# Side-chain replacements in a minibinder against a Nitrososphaerota nucleotide-binding protein

The target is a nucleotide-binding protein from Nitrososphaerota, or possibly one domain of it. The site consists mainly of β-strands and neighboring loops, which a 65-residue helical minibinder engages with its first two helices. All structures and outcomes described here are computed, not measured.

Target sequence: MATREDFSRAAESGKVLAARCPKCSALHLAMTRFCPACGSRGLVAEEVEGRGTVATYTIITVAPEGFEGHTPYAWVVMAIDGTPLRVSGFMAGVASPADLPVGTRVRVAGHDERGVLIERS

Starting binder sequence: SRERRRRILEEIIREFARGLKETQPSDPEDVEIAAEEFIEWLADIYGLDEEEYEFAMRLWRRLMQ

This is the structural model for those sequences.
């Protein structure tokens, strides 16, 4: 089973760590022991390219304590090209709804204390 | 305090929900993913207990109706 550290390492290389079911070939982000689609065991780690499009986002202007210095920024859900996968992360420099239309090309650019970092492609 | 943390959560979640409503129409499943993962992130940062997590989720759902 892949660890949180493994996921972070993939993100630092611009990739997303996934798990592929050897039986039904379904692809998942979750580090699960069993395939959610068919119940098979032995899921195989697979890195996919962290490129895709904005599926949805919101702009964070009121942040938790300790994270105010980054505001404004976006919480982004990106759809990963060629897969059914979604990855959530943070994008700097987004101050208004017009700055990041749904469908904008984006990529995984790394990882920090908040989580996955996402940038425009 | 617990009361202070609830007020902070409410402010953050109201602004989060407002922002999502202003987003171009998007798949409701993606909106739900965004909210669930965001509230889980808040839970990790603040060390929310089960009651506080449920409060946040109930508030989110009410705001999006």
């Amino acid at each position: 089973m892949a660890t949180r550290e493994d996921f972070s390492r993939a993100a630092e290389s611009g990739k997303v760590l996934a798990a592929r079911c050897p039986k039904c070939s379904a692809l998942h982000l979750a580090m699960t022991r069993f395939c959610p689609a068919c119940g098979s065991r032995g899921l195989v780690a697979e890195e996919v390219e962290g490129r895709g499009t904005v599926a949805t986002y919101t702009i964070i202007t009121v942040a938790p304590e300790g994270f105010e210095g980054h505001t404004p920024y976006a919480w982004v859900v990106m759809a990963i090209d060629g897969t059914p996968l979604r990855v959530s992360g943070f994008m700097a420099g987004v101050a208004s709804p017009a700055d990041l239309p749904v469908g904008t090309r984006v990529r995984v650019a790394g990882h920090d204390e908040r989580g996955v970092l996402i940038e425009r492609s | 305090s617990r009361e202070r943390r609830r007020r902070i959560l409410e402010e953050i979640i109201r602004e989060f929900a407002r922002g999502l409503k202003e987003t171009q129409p998007s798949d409701p499943e993606d909106v739900e993913i965004a909210a669930e993962e965001f509230i889980e992130w808040l839970a990790d940062i603040y060390g929310l207990d089960e009651e506080e997590y449920e409060f946040a989720m109930r508030l989110w759902r009410r705001l999006m109706q």

Every replacement is made in the binder. Each mutant is built from and compared with the working design, the best up to that point.

## 1. Leucine 42 to aspartate

Leu42, in helix 2, rests against target Pro64. Aspartate here is predicted to impair binding. The mutant cannot be placed reliably on the target, plausibly because a charge is ill suited to covering a proline ring.

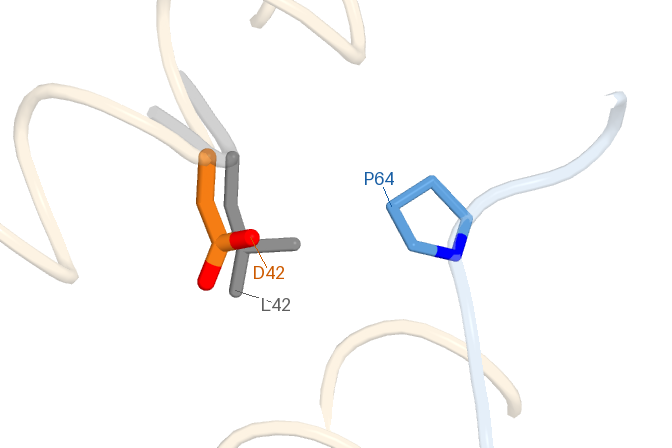
Leucine 42 to aspartate near Pro64, with the old side chain gray, the new one orange and target residues blue. Only one of the repeated predictions is pictured each time, with dashes for its possible hydrogen bonds; the text counts only contacts that most of the models share.

## 2. Phenylalanine 16 to glutamine

Phe16, in helix 1, touches target Thr58 and Trp75. Predicted binding is essentially unchanged, so phenylalanine stays. Glutamine retains only Thr58, while binder Glu15 gains hydrogen bonds to target Thr61, which may compensate.

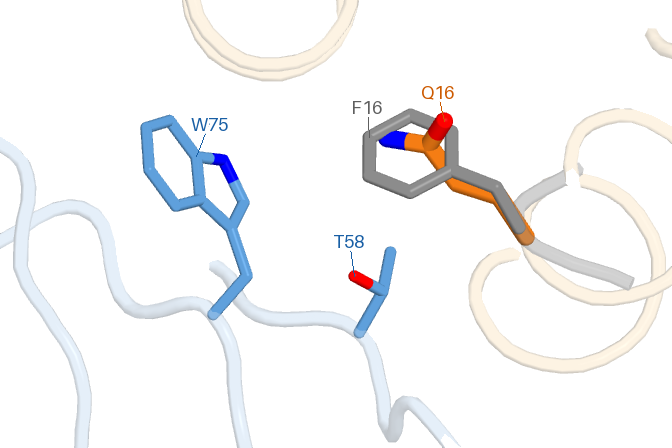
Phenylalanine 16 to glutamine, with target Thr58 and Trp75.

## 3. Aspartate 30 to tryptophan

Asp30, in helix 2, contacts target Ala55 and forms a salt bridge with Arg86. The mutant underperforms in silico. Tryptophan additionally reaches target Thr56 and Val77, but the salt bridge disappears and several helix 1 contacts rearrange, suggesting that its bulk disturbs the fit.

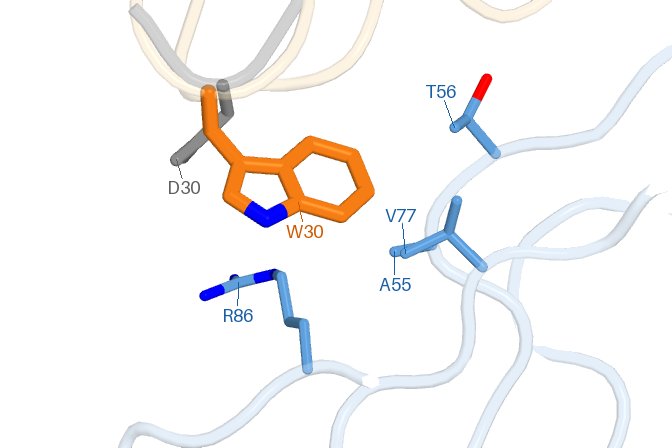
Aspartate 30 to tryptophan, with target Ala55, Thr56, Val77 and Arg86 and the old binder overlaid on the new pose.

## 4. Tryptophan 41 to methionine

Trp41, in helix 2, lies against target Pro64, Trp75, Phe90 and Arg114, and hydrogen-bonds to the Arg114 backbone. Methionine is expected to enhance affinity greatly and enters the working design. It touches only target Phe67 and Trp75, so added contacts do not explain the gain. A slimmer, flexible chain may let the helix settle more comfortably.

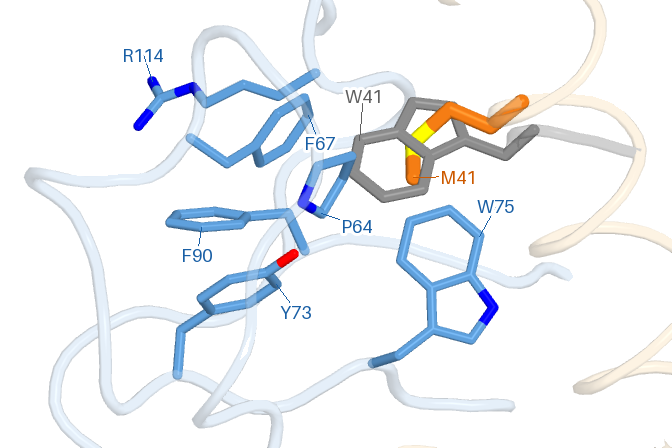
Tryptophan 41 to methionine, with target Pro64, Phe67, Tyr73, Trp75, Phe90 and Arg114.

## 5. Isoleucine 12 to valine

Ile12, in helix 1, now meets target Ala63 and Pro64. With valine, the binder is predicted to bind far worse. The shorter residue no longer reaches Ala63, and binder Ile45 loses Pro64. A single methylene group apparently helps maintain the nonpolar cluster around this loop.

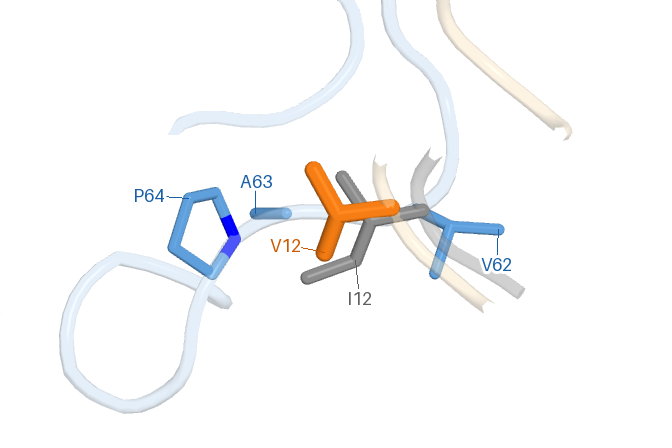
Isoleucine 12 to valine, with target Val62, Ala63 and Pro64.

## 6. Glutamate 22 to aspartate

Glu22, in helix 1, only grazes target Pro97. The prediction scarcely moves, and glutamate is retained. Aspartate makes no persistent target contact, as might be expected at a peripheral position.

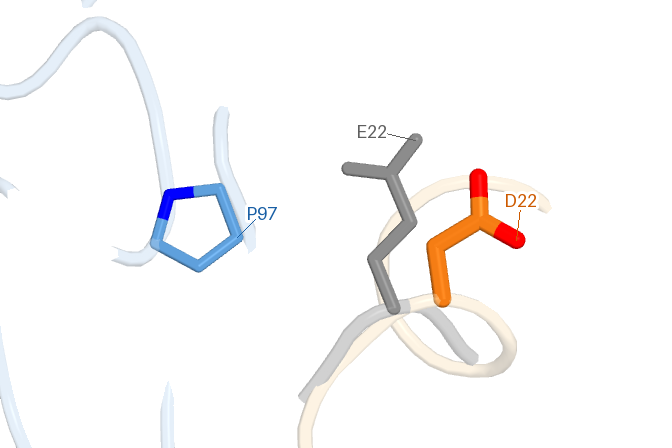
Glutamate 22 to aspartate, with target Pro97.

## 7. Phenylalanine 16 to glutamate, alanine 34 to glycine and phenylalanine 38 to tyrosine

Phe16 contacts target Thr58 and Ile60, with a backbone hydrogen bond to Thr58. In helix 2, the Ala34 backbone hydrogen-bonds to target Trp75, and Phe38 sits against Ile60 and Trp75. This mutant comes out far behind in the prediction. No dependable binding arrangement emerges. A charge near Ile60 or a helix-loosening glycine could contribute, but the three effects cannot be separated.

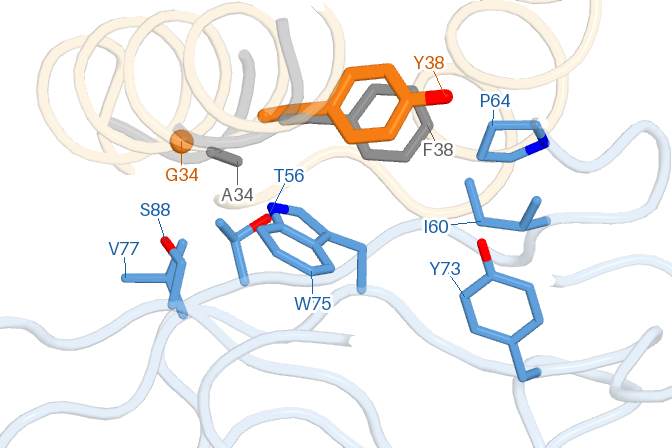
Phenylalanine 38 to tyrosine and alanine 34 to glycine, overlaid on the earlier design's pose, with target residues including Ile60, Tyr73 and Trp75.

## 8. Phenylalanine 38 to glutamate

The Phe38 ring covers target Ile60 and Trp75. Glutamate is expected to reduce affinity sharply. It hydrogen-bonds to target Ser88 instead, and the binder shifts, weakening the hold of helix 1 on target Tyr57 and Thr58. These polar bonds seem a poor exchange for hydrophobic packing.

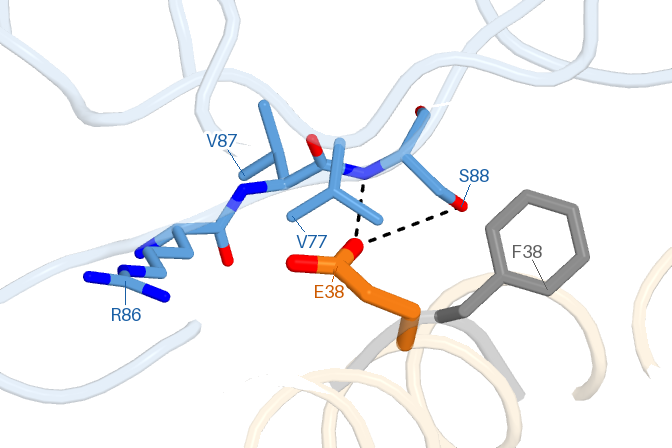
Phenylalanine 38 to glutamate, with target Val77, Arg86, Val87 and Ser88 and the old binder overlaid on the new pose.

## 9. Glutamate 22 to isoleucine, glutamate 37 to leucine and isoleucine 45 to tryptophan

Glu22 brushes target Pro97. In helix 2, Glu37 hydrogen-bonds to target Ser88, and Ile45 touches Pro64 and Phe67. The combination is predicted to impair binding severely. On the target, Ile22 meets Pro97, Leu37 meets Trp75, and Trp45 reaches Pro64, Phe90 and Arg114. However, the binder moves, and its Leu20 loses target Thr58. The lost Ser88 bonds or the added bulk may be responsible, though neither is isolated.

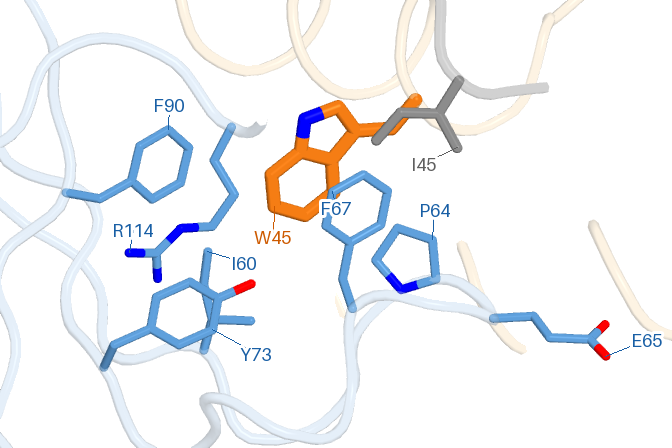
Isoleucine 45 to tryptophan, with target residues including Pro64, Phe67, Phe90 and Arg114.

## 10. Glutamate 15 to aspartate

Glu15, in helix 1, hydrogen-bonds to target Thr61 and touches Val62. Aspartate is predicted to improve binding and is carried forward. It keeps those contacts and adds hydrogen bonds to both residues' backbones, while binder Arg18 bonds to the backbone of target Ile59. The shorter chain probably holds its carboxylate at a better distance from the loop's amides.

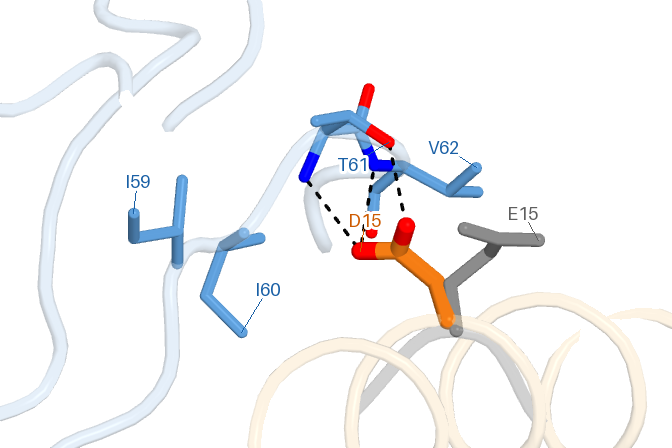
Glutamate 15 to aspartate, with target Ile59, Ile60, Thr61 and Val62.

## 11. Methionine 41 to lysine

Met41 lies against target Phe67 and Trp75. Lysine performs comparably in silico, so methionine remains. It trades those contacts for a hydrogen bond to the backbone of target Glu113. The earlier gain here may therefore owe more to removing tryptophan than to methionine's own packing.

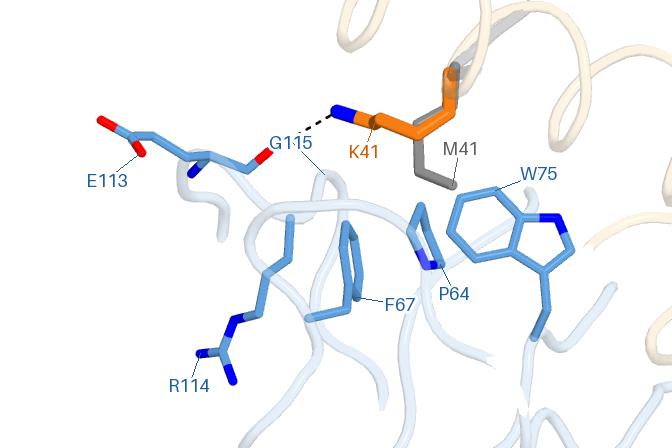
Methionine 41 to lysine, with target residues including Phe67, Trp75 and Glu113.

## 12. Alanine 34 to phenylalanine

Ala34 sits close enough for its backbone to hydrogen-bond to target Trp75. The phenylalanine mutant is predicted to bind much worse. The ring presses against target Thr56 to Thr58 and Trp75 to Val77, but the hydrogen bond is lost, as are contacts from binder Phe16, Leu20 and Ser26. It probably wedges the helix away from the strands.

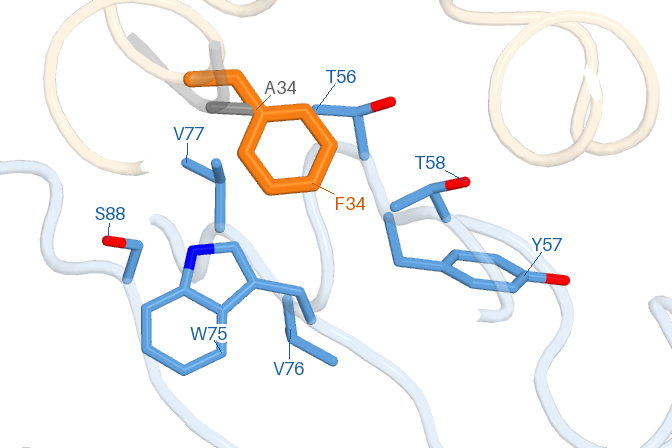
Alanine 34 to phenylalanine, with target residues including Thr56, Tyr57, Thr58, Trp75 and Val77.

## 13. Threonine 23 to valine, glutamate 37 to arginine and phenylalanine 38 to tyrosine

Thr23, in helix 1, touches target Tyr57 and hydrogen-bonds to its backbone. Glu37 bonds to target Ser88, and Phe38 contacts Ile60 and Trp75. The mutant comes out ahead in the prediction and becomes the working design. Val23 still touches Tyr57, and Arg37 contacts Ser88 while bonding to the target Arg86 backbone. Tyr38 preserves the ring packing and adds a hydrogen bond to target Tyr73. The new bonds may help, but no single replacement can be credited. Tyr38 alone is thus unlikely to explain mutant 7.

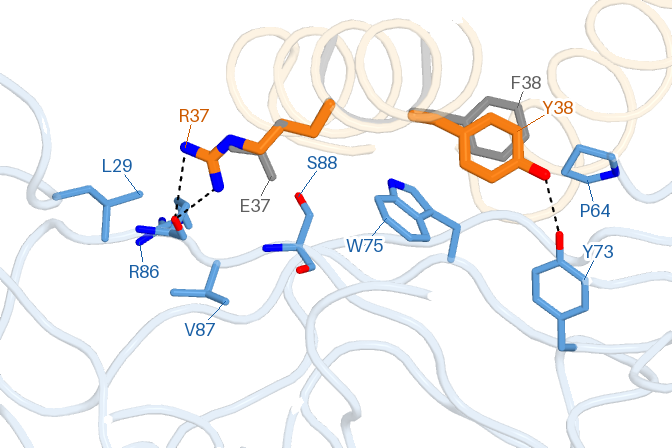
Phenylalanine 38 to tyrosine and glutamate 37 to arginine, with target residues including Tyr73, Trp75, Arg86 and Ser88.

## 14. Valine 31 to tyrosine

Val31, in helix 2, makes marginal contact with target Thr56. Tyrosine is expected to reduce affinity. Its own contact is equally faint, and binder Ser26 switches its hydrogen bond from target Thr56 to the Ala55 backbone. These changes offer no clear explanation.

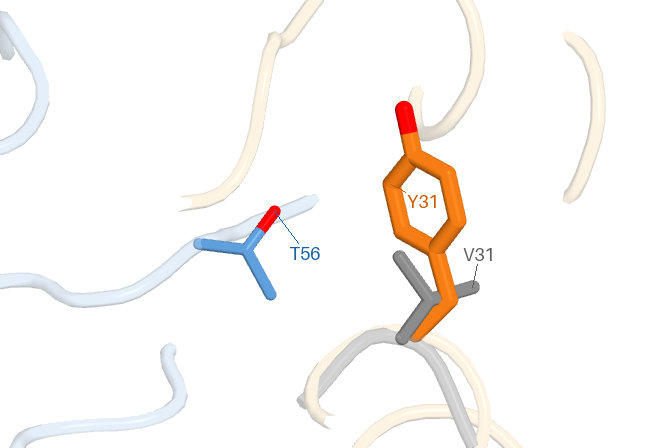
Valine 31 to tyrosine, with target Thr56.

## 15. Aspartate 30 to serine

Asp30 still touches target Ala55 and pairs with Arg86. Expected affinity is about the same with serine, which is not adopted. Serine contacts target Thr56 and Val77 and hydrogen-bonds to Arg86. Binder Asp27 and Glu29 form salt bridges with that arginine, probably making up for the removed charge.

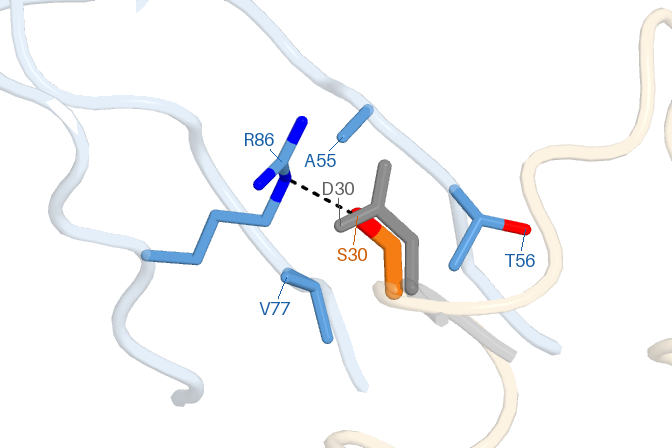
Aspartate 30 to serine, with target Ala55, Thr56, Val77 and Arg86.

## 16. Valine 23 to lysine

Val23 leans on target Tyr57. Lysine makes little difference to predicted binding, and valine is kept. It maintains that contact and hydrogen-bonds to target Thr56, while binder Gln24 bonds to target Tyr57 and Leu100. Binder Ile45 loses target Phe67, so gains and losses may balance.

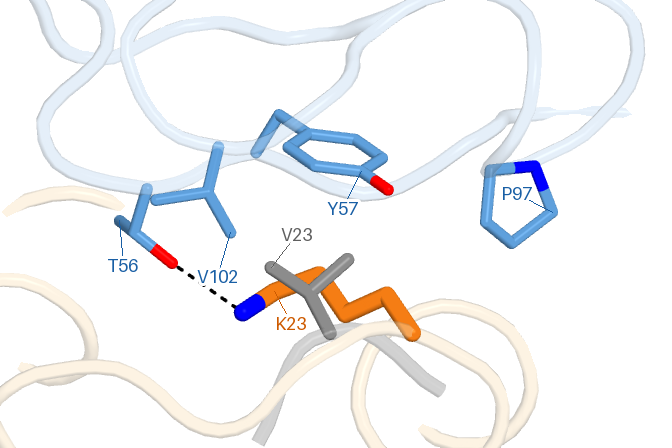
Valine 23 to lysine, with target Thr56, Tyr57, Pro97 and Val102.

## Final design and preferences of the site

The best design is mutant 13, which differs from the start by Asp15, Val23, Arg37, Tyr38 and Met41. It is predicted to bind far better than the starting binder, with a confidently modelled interface.

Final binder sequence: SRERRRRILEEIIRDFARGLKEVQPSDPEDVEIAAERYIEMLADIYGLDEEEYEFAMRLWRRLMQ

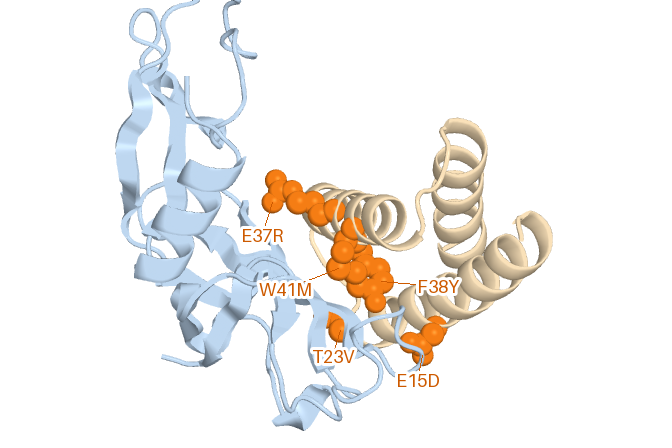
The final complex, with the target pale blue, the binder pale orange and side chains that differ from the start as orange spheres.

The predictions favor nonpolar cover for the target's Pro64 loop from binder Ile12, Leu42 and Ile45, and an aromatic ring at binder position 38 against target Ile60 and Trp75. Elsewhere on the binder, they favor a short carboxylate at 15 for target Thr61 and Val62, a small residue at 34, a compact polar one at 30 near target Arg86, and a slim, flexible chain at 41. Arg37 suits the target's Arg86–Ser88 strand, although its separate contribution is unknown, and binder position 23 accepts several side chains. The modelled outcomes argue against acidic residues at binder positions 38 and 42, shortening Ile12, and large aromatic rings at 30, 31, 34 and 41, even where these add contacts.